Mutating a minibinder against a Eubacteriales DNA-binding protein

The target is a DNA-binding protein from Eubacteriales, possibly a single domain of it.

Target sequence: MLSPLEIPLPVVQKLDELSELIKRHPQYIPVPELSRFLGVNPDGLRASMEHGQCPFGFPWQKSPNGYRSFKVPTVPFYLWYTQGGPFKWQAGKEKEDQL

The starting design is an 84-residue minibinder: SLPGETPEERKQREAARKAINAFFKKNEKDLKAFFMLQFALEDEAEEKGDKKMLAKLAKLLNKLAGPGFSVSQILSDLKEIAKQ

Here is the predicted structure of the unmutated complex.
Amino acid sequence: MLSPLEIPLPVVQKLDELSELIKRHPQYIPVPELSRFLGVNPDGLRASMEHGQCPFGFPWQKSPNGYRSFKVPTVPFYLWYTQGGPFKWQAGKEKEDQL
Amino acid sequence: SLPGETPEERKQREAARKAINAFFKKNEKDLKAFFMLQFALEDEAEEKGDKKMLAKLAKLLNKLAGPGFSVSQILSDLKEIAKQ
């Protein structure tokens, strides 16, 4: 992995909002809040996790008949977002396997 | 390119994007294995009210934020915690 680089300009413009999101959710970010932050449909975000097309989010089910949840660990998302990931993910949503 | 971006800033941004994509691709299996085990251990600790275990798991999860940590090493550490 390269040394830390300058955060891309569109990410810089949202850094205050990102910082508050991370402070509210130090371990896991709820999908509704994350989708609002990213400007994406929450059902679409969940679908990308379900189909293995989201590198930072994971479907989880405690038991075979339990309720499914979608977990977004804050640290991997923060790393992905601040190192340029959103540009490729948003631009290639129909080709997410290239991320 | 981004508005107002210099050629050097664009080069740095593109290099960062390539590096993070490579990191996630290289570590895809270990990250999945780590989080499946982490979620299971957190659910168990929450069910038991084991706040000490929850704190330990949270500290390990935060190690993913540091540069230079190996995902395989952090997964190995989590597996060791799971044996307790």
């Amino acid at each position: 992995m390269l040394s830390p680089l300058e955060i891309p300009l569109p990410v810089v413009q949202k850094l205050d909002e990102l910082s508050e999101l991370i402070k509210r959710h130090p371990q896991y970010i709820p999908v509704p809040e994350l989708s609002r932050f990213l400007g994406v449909n929450p059902d679409g975000l969940r679908a990308s996790m379900e189909h293995g097309q989201c590198p930072f989010g994971f479907p989880w089910q405690k038991s075979p008949n339990g309720y499914r949840s979608f977990k977004v660990p804050t640290v991997p998302f923060y790393l992905w977002y601040t190192q340029g990931g959103p540009f490729k993910w948003q631009a290639g949503k129909e080709k997410e396997d290239q991320l | 390119s981004l508005p107002g971006e210099t050629p050097e800033e664009r080069k740095q941004r593109e290099a960062a994007r390539k590096a993070i994509n490579a990191f996630f691709k290289k570590n895809e299996k270990d990250l999945k294995a780590f989080f499946m085990l982490q979620f299971a251990l957190e659910d168990e600790a929450e069910e038991k009210g084991d706040k000490k275990m929850l704190a330990k798991l949270a500290k390990l999860l935060n190690k993913l934020a540091g540069p230079g940590f190996s995902v395989s090493q952090i997964l190995s550490d989590l597996k060791e915690i799971a044996k307790q």

The site on the target is largely aromatic and nonpolar, with some polar and charged groups. It spans helical residues V75, P76, L79, W80, Y81, Q83 and G84, strand residues F58, P59, W60 and K71, and loop residues P8, Q27, Y28, P55, K62 and P73.

All structures and outcomes here come from computation, not from an assay. Each round mutates the incumbent, the best binder so far, and is compared with it.

1. What does F35H do in the binder's first helix? Result: The variant is expected to be a much weaker binder. F35 rests against target F58, P73 and P76, whereas the histidine variant cannot be placed reliably. A smaller, more polar ring probably suits this hydrophobic patch poorly.

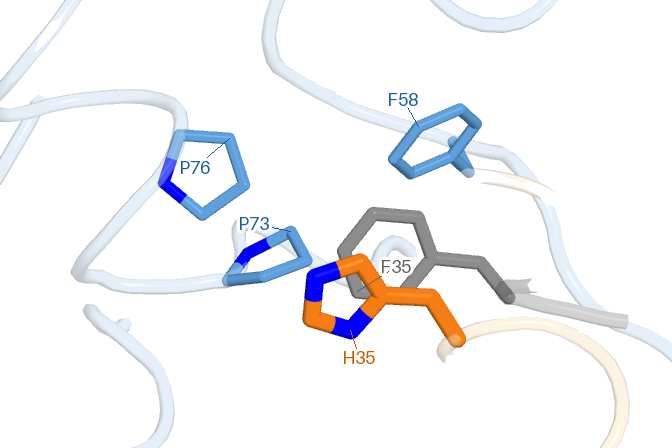
F35H beside target F58, P73 and P76, with the old side chain gray, the new one orange and target residues blue. Only one of the repeated predictions is pictured each time, with dashes for its possible hydrogen bonds; the description keeps to bonds found in a majority of the models.

2. How does R17L+E42M+A65N, spanning the first two helices, fare? Result: Much weaker binding is predicted. In the incumbent, R17 hydrogen-bonds to target Q83, E42 to target Y28, and A65 touches target V75. The variant has no dependable placement, and the three effects cannot be separated.

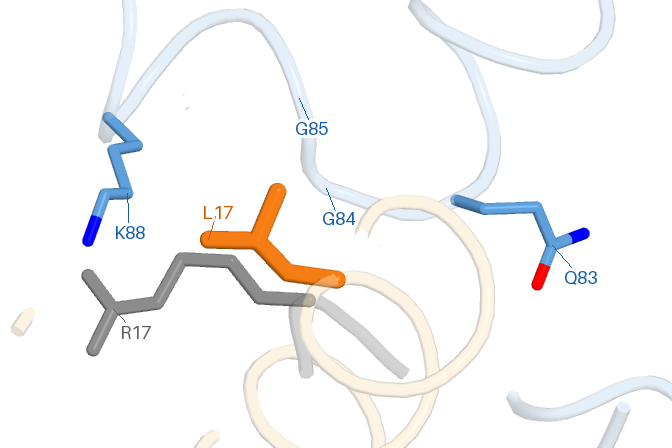
R17L near target Q83, G84 and K88.

3. What about R17M alone, in the first helix? Result: This too is expected to bind far more weakly, and its position is uncertain. R17's hydrogen bond to target Q83 joins two backbones, so methionine could in principle keep it. That contact does not explain the loss; arginine's charge or polar tip may matter.

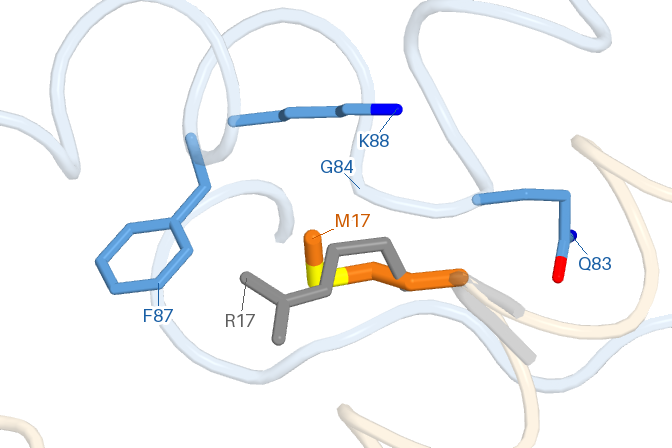
R17M near target Q83, G84 and F87.

4. How does A65Y affect the second helix? Result: Predicted binding falls sharply. A65 lies against target V75, and no convincing complex emerges with tyrosine. A spot that fits a methyl group may lack room for a ring.

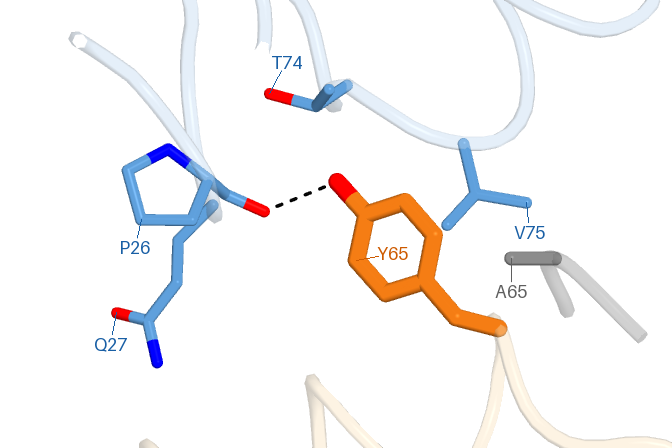
A65Y near target Q27, T74 and V75.

5. What follows from F24Y+Q38E+A40H, all in the first helix? Result: A much weaker binder is expected. Originally, F24 meets target P55, P76 and W80, Q38 grazes target Y28, and A40 touches target W60. Polar groups enter two nonpolar contacts, but with the variant's placement unresolved, no single cause stands out.

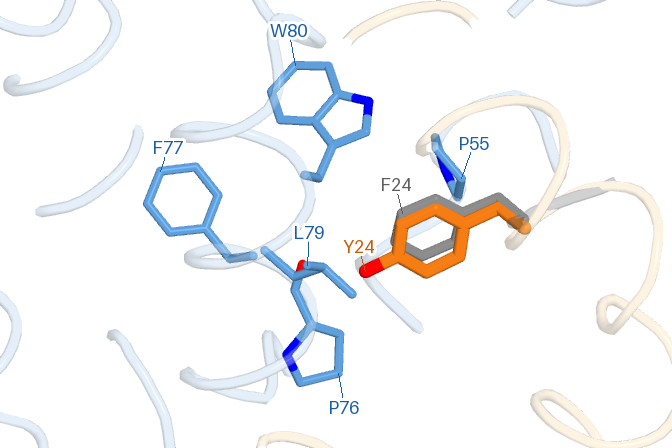
F24Y beside target P55, P76 and W80.

6. What does M36L, a hydrophobic swap in the first helix, do? Result: The variant is expected to be a weaker binder. M36 reaches target F58 and W60, while leucine reaches only W60. The binder moves, and its F24 loses target P55. Methionine's longer, flexible chain seems better at spanning both rings.

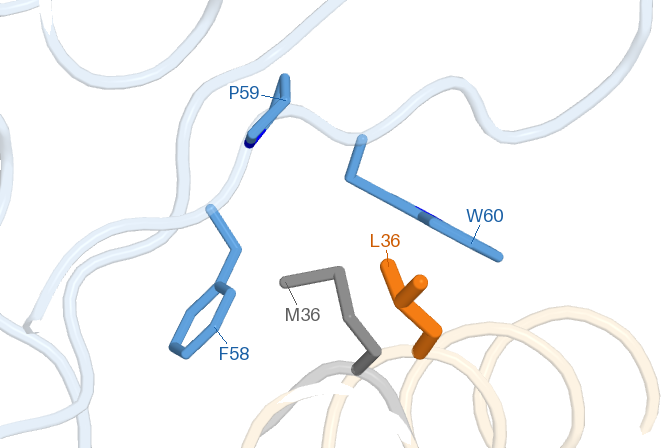
M36L beside target F58 and W60.

7. How does F24Y fare by itself? Result: Weaker binding is predicted. Tyrosine keeps target P55 and hydrogen-bonds to the backbone of target P76, but gives up the packing with P76 and W80. The binder resettles, bringing its A16 against target Q83. The gains apparently do not repay the lost nonpolar contact.

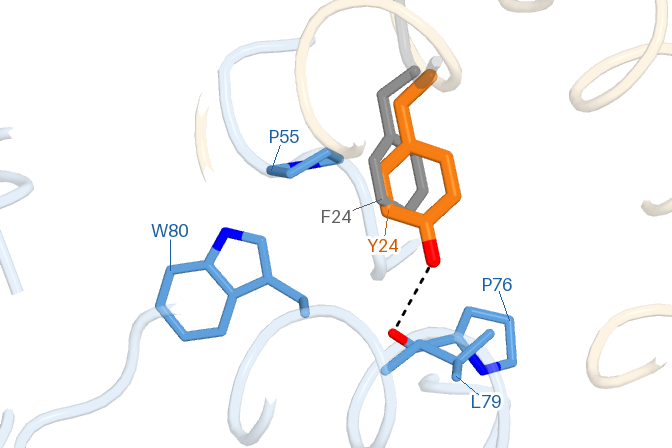
F24Y among target P55, P76, L79 and W80.

8. What happens with N21Q+A40G+L64K, across both helices? Result: Binding is expected to weaken. In the incumbent, N21 has no lasting target partner, A40 touches target W60, and L64 brushes target V75 and P76. The variant's placement is unclear. Lysine's charge may be unwelcome beside those nonpolar residues, though it is not tested alone.

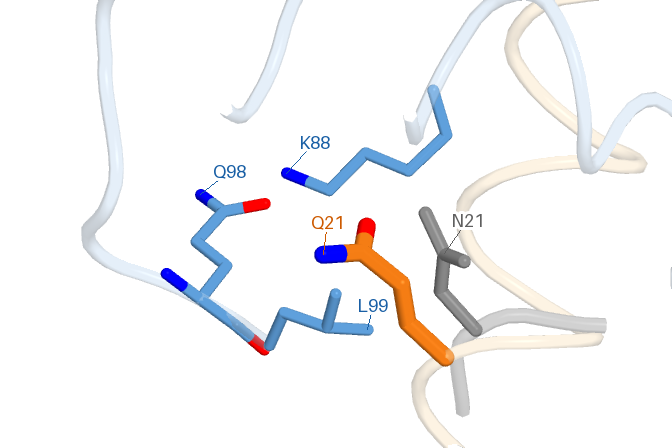
N21Q with target K88, Q98 and L99.

9. How does R17M+I20L+F69A, in the first helix and a loop, compare? Result: It is expected to be a far weaker binder, and no reliable arrangement is found. I20 normally lies against target L79 and Q83, while F69 has no consistent contact. R17M is very costly alone, so little is learned about its companions.

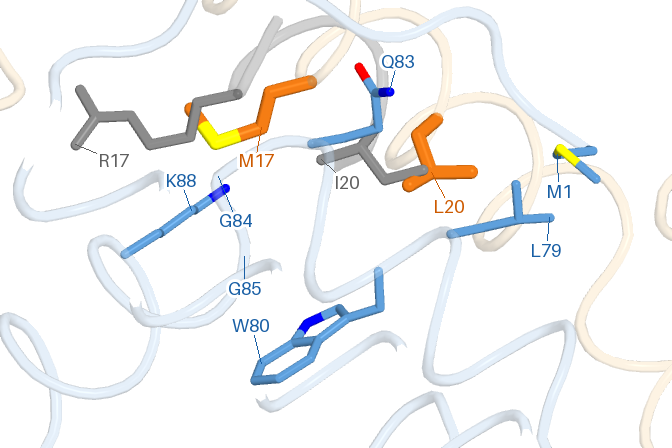
I20L and R17M near target L79, W80 and Q83.

10. What is the effect of F23L in the first helix? Result: Predicted binding declines. F23 only skims target L79; leucine loses even that, and the binder shifts. So light a contact hardly explains the change, but the ring may help support neighboring side chains.

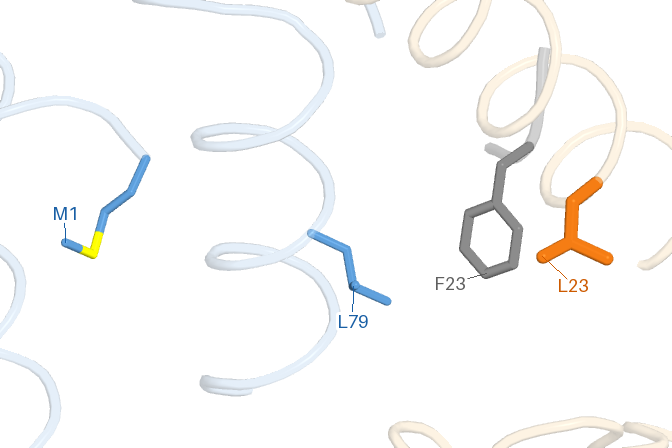
F23L near target M1 and L79.

11. What comes of L2M+D43N+A58E, in the opening loop and both helices? Result: A large loss of binding is expected. Binder L2 and A58 only graze target F87 and Q27, respectively, whereas D43 hydrogen-bonds to target W60 and lies against target K62. The variant cannot be positioned with confidence. Removing a negative charge beside lysine is a plausible but unproven cause.

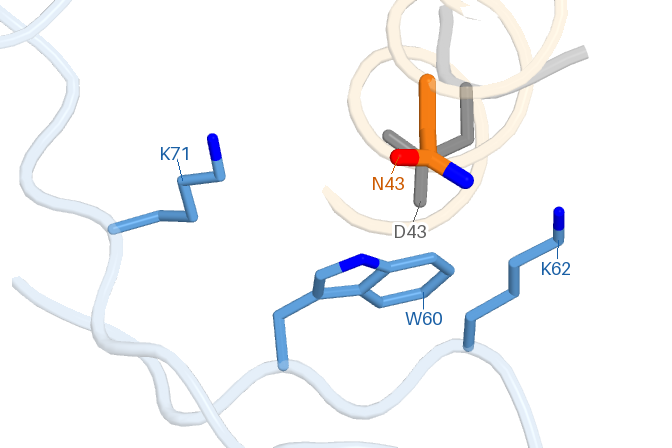
D43N beside target W60, K62 and K71.

12. How does R17N+A19L+F24I in the first helix fare? Result: The prediction is for much weaker binding, with no settled complex. The mutations replace the arginine near target Q83, enlarge the alanine touching target L2, and remove the ring against target P55, P76 and W80. Any of these could contribute.

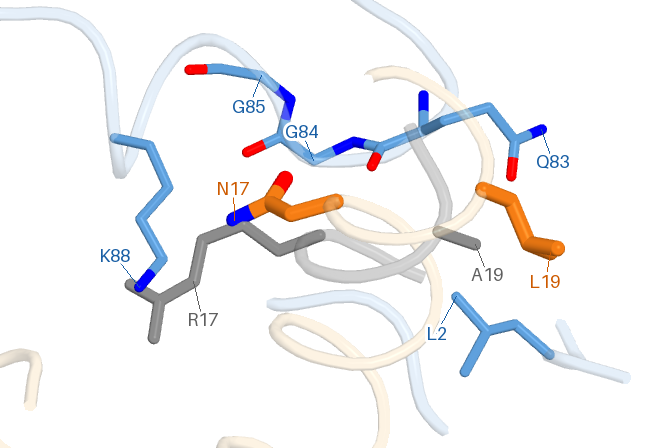
R17N and A19L near target L2, Q83 and G84.

13. What about R17M+F35L+F39Y, along the same helix? Result: This is expected to be a much weaker binder. Both phenylalanines originally contact target F58, and F39 also meets target Y28, W60 and K71. Their replacements have no trustworthy placement, and R17M alone could account for the outcome.

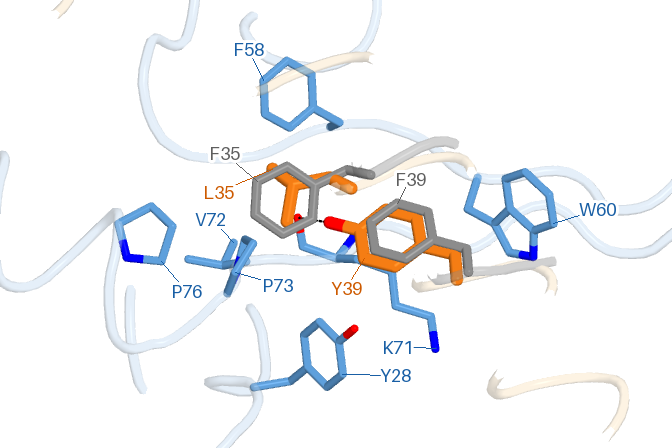
F39Y and F35L among target Y28, F58, W60 and P73.

14. What does F35N+F39W+D43V do to that helix's contacts? Result: Expected binding drops steeply, and the variant's position is undetermined. Asparagine brings polarity toward target F58, P73 and P76, tryptophan adds bulk, and valine cannot make D43's hydrogen bond to target W60. Their individual costs are unknown.

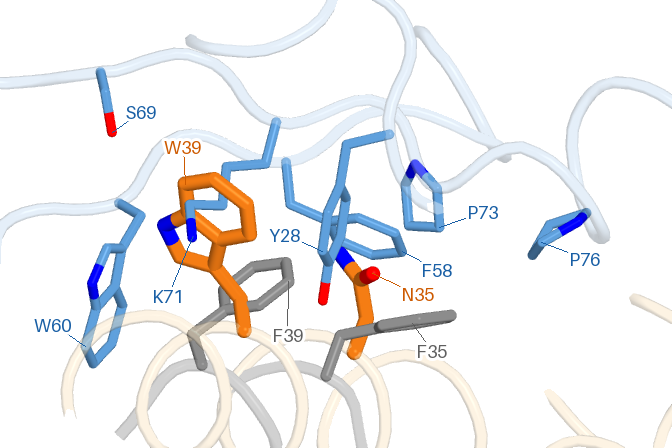
F39W and F35N among target Y28, F58, W60 and P76.

15. How does A16R in the first helix fare? Result: The variant is expected to be a stronger binder and becomes the incumbent. The binder shifts, yet arginine, like alanine, only brushes target Q83. The contacts offer no clear reason for the gain.

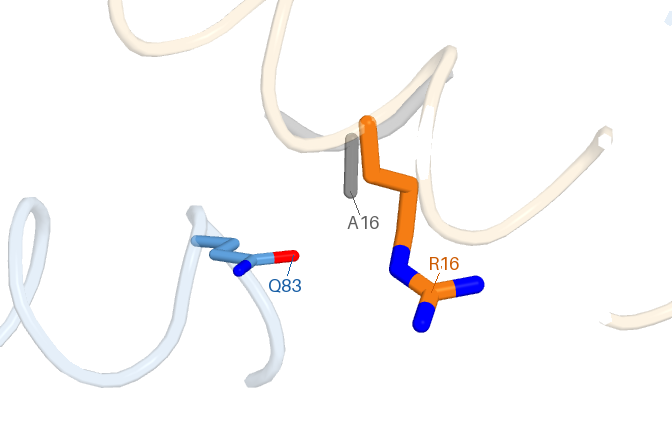
A16R near target Q83.

16. With R16 in place, what does F35Y do? Result: Far weaker binding is predicted, with no credible placement. Tyrosine adds just a hydroxyl to the ring that meets target F58, P73 and P76. Together with F35H, this suggests a snug patch that disfavors polar atoms.

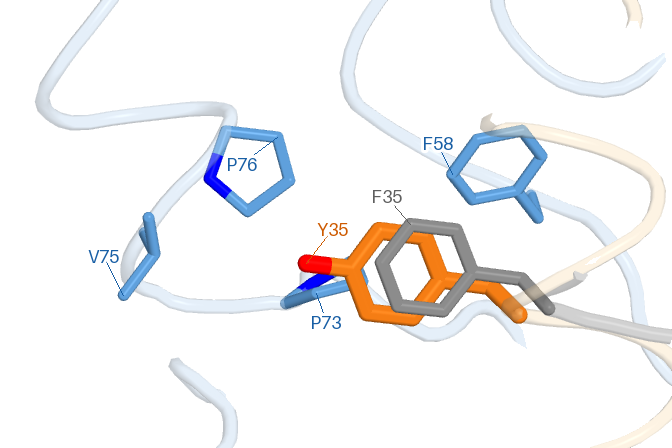
F35Y beside target F58, P73 and P76.

17. What follows from A40G+L64F+G66D, in both helices and a loop? Result: A stronger binder is expected, and all three mutations join the incumbent. L64 only grazes target V75 and L79, whereas F64 sits firmly against V75. G40 retains only a light touch on target W60, position 66 still has no regular partner, and the binder shifts. The larger nonpolar ring may help, but no mutation is isolated.

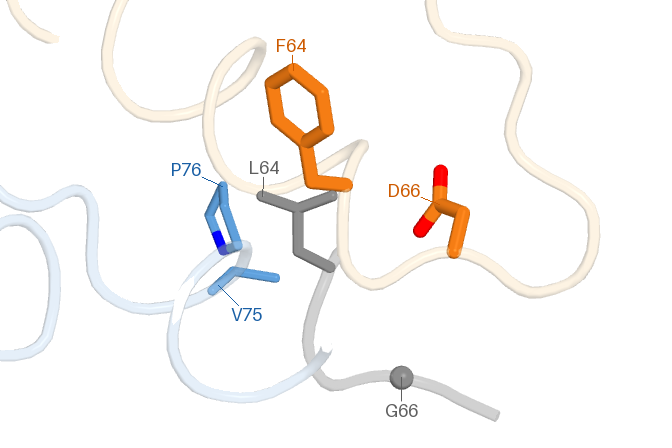
L64F and G66D with target V75 and P76.

18. What is the effect of E42Q in the first helix? Result: Predicted binding is greatly reduced. In the incumbent, E42 hydrogen-bonds to and lies against target Y28, and forms a salt bridge with target K71. The glutamine variant cannot be located reliably. Since its shape is similar, the lost charge is the likely cause.

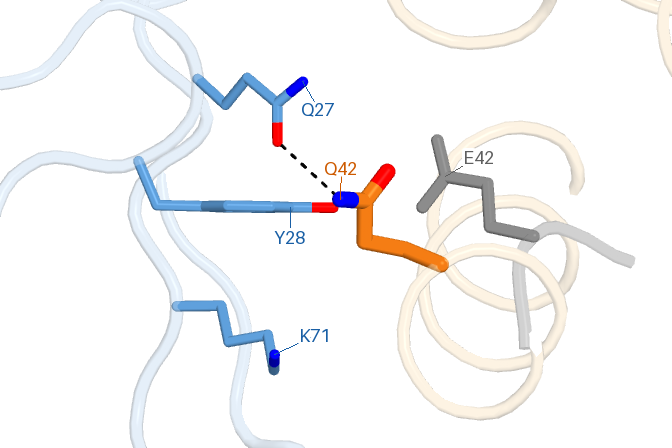
E42Q near target Y28 and K71.

19. How does R16L+F24Y+M36K in the first helix compare? Result: It is expected to be a much weaker binder, with an uncertain placement. The mutations remove R16, which now rests against target Q83, repeat the unfavorable F24Y, and put a charge where M36 meets target F58 and W60. The blame cannot be divided among them.

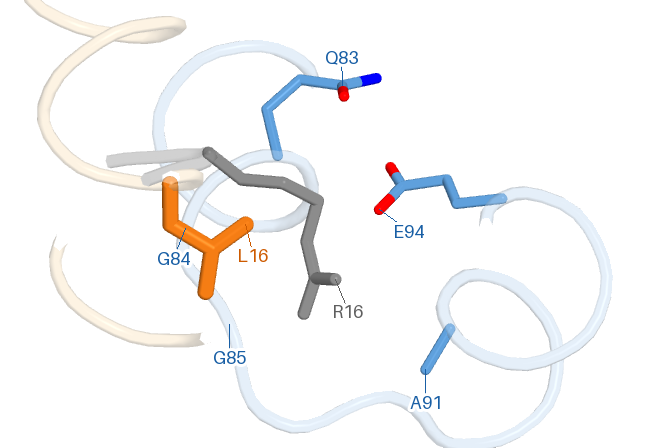
R16L near target Q83, G84 and E94.

The best design overall is the incumbent from round 17, carrying A16R+A40G+L64F+G66D. It is expected to be a much stronger binder than the start, and its interface is predicted with confidence.

Final sequence: SLPGETPEERKQREARRKAINAFFKKNEKDLKAFFMLQFGLEDEAEEKGDKKMLAKLAKLLNKFADPGFSVSQILSDLKEIAKQ

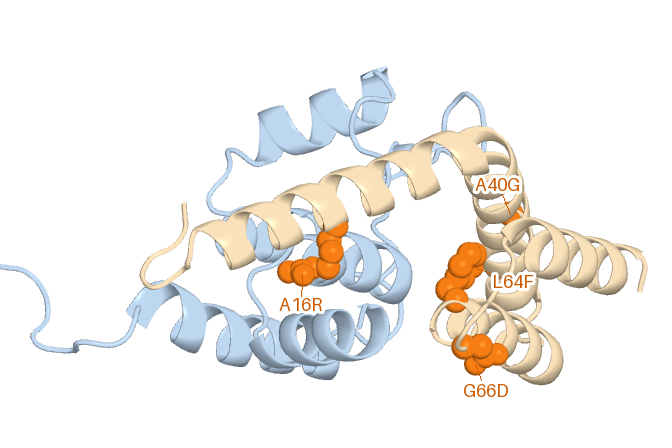
The final complex, with the target pale blue, the binder pale orange and side chains that differ from the start as orange spheres.

The predictions favor a hydrophobic face on the binder's first helix: phenylalanine at 24 against target P55, P76 and W80, phenylalanine at 35 against target F58, P73 and P76, and methionine at 36 across target F58 and W60. Binder I20 and F39 extend this face, though neither is mutated alone. Further nonpolar contacts come from binder L61 with target Q27 and Y28, F64 with target V75, and F69 with target L79.

Charged residues flank that face. The predictions favor arginine at 16, beside target Q83, and at 17, which in the final design hydrogen-bonds to the backbone of target W80 and contacts W80 and G84. At the other end they favor acidic side chains: binder E42 pairs with target Y28 and K71, D43 with target W60 and K62, and E47 with target K62. Of those three, only E42 is tested alone.

The predictions disfavor polar rings at binder positions 24 and 35, leucine at 23 or 36, a bulky ring at 65, and loss of the charge at 17 or 42.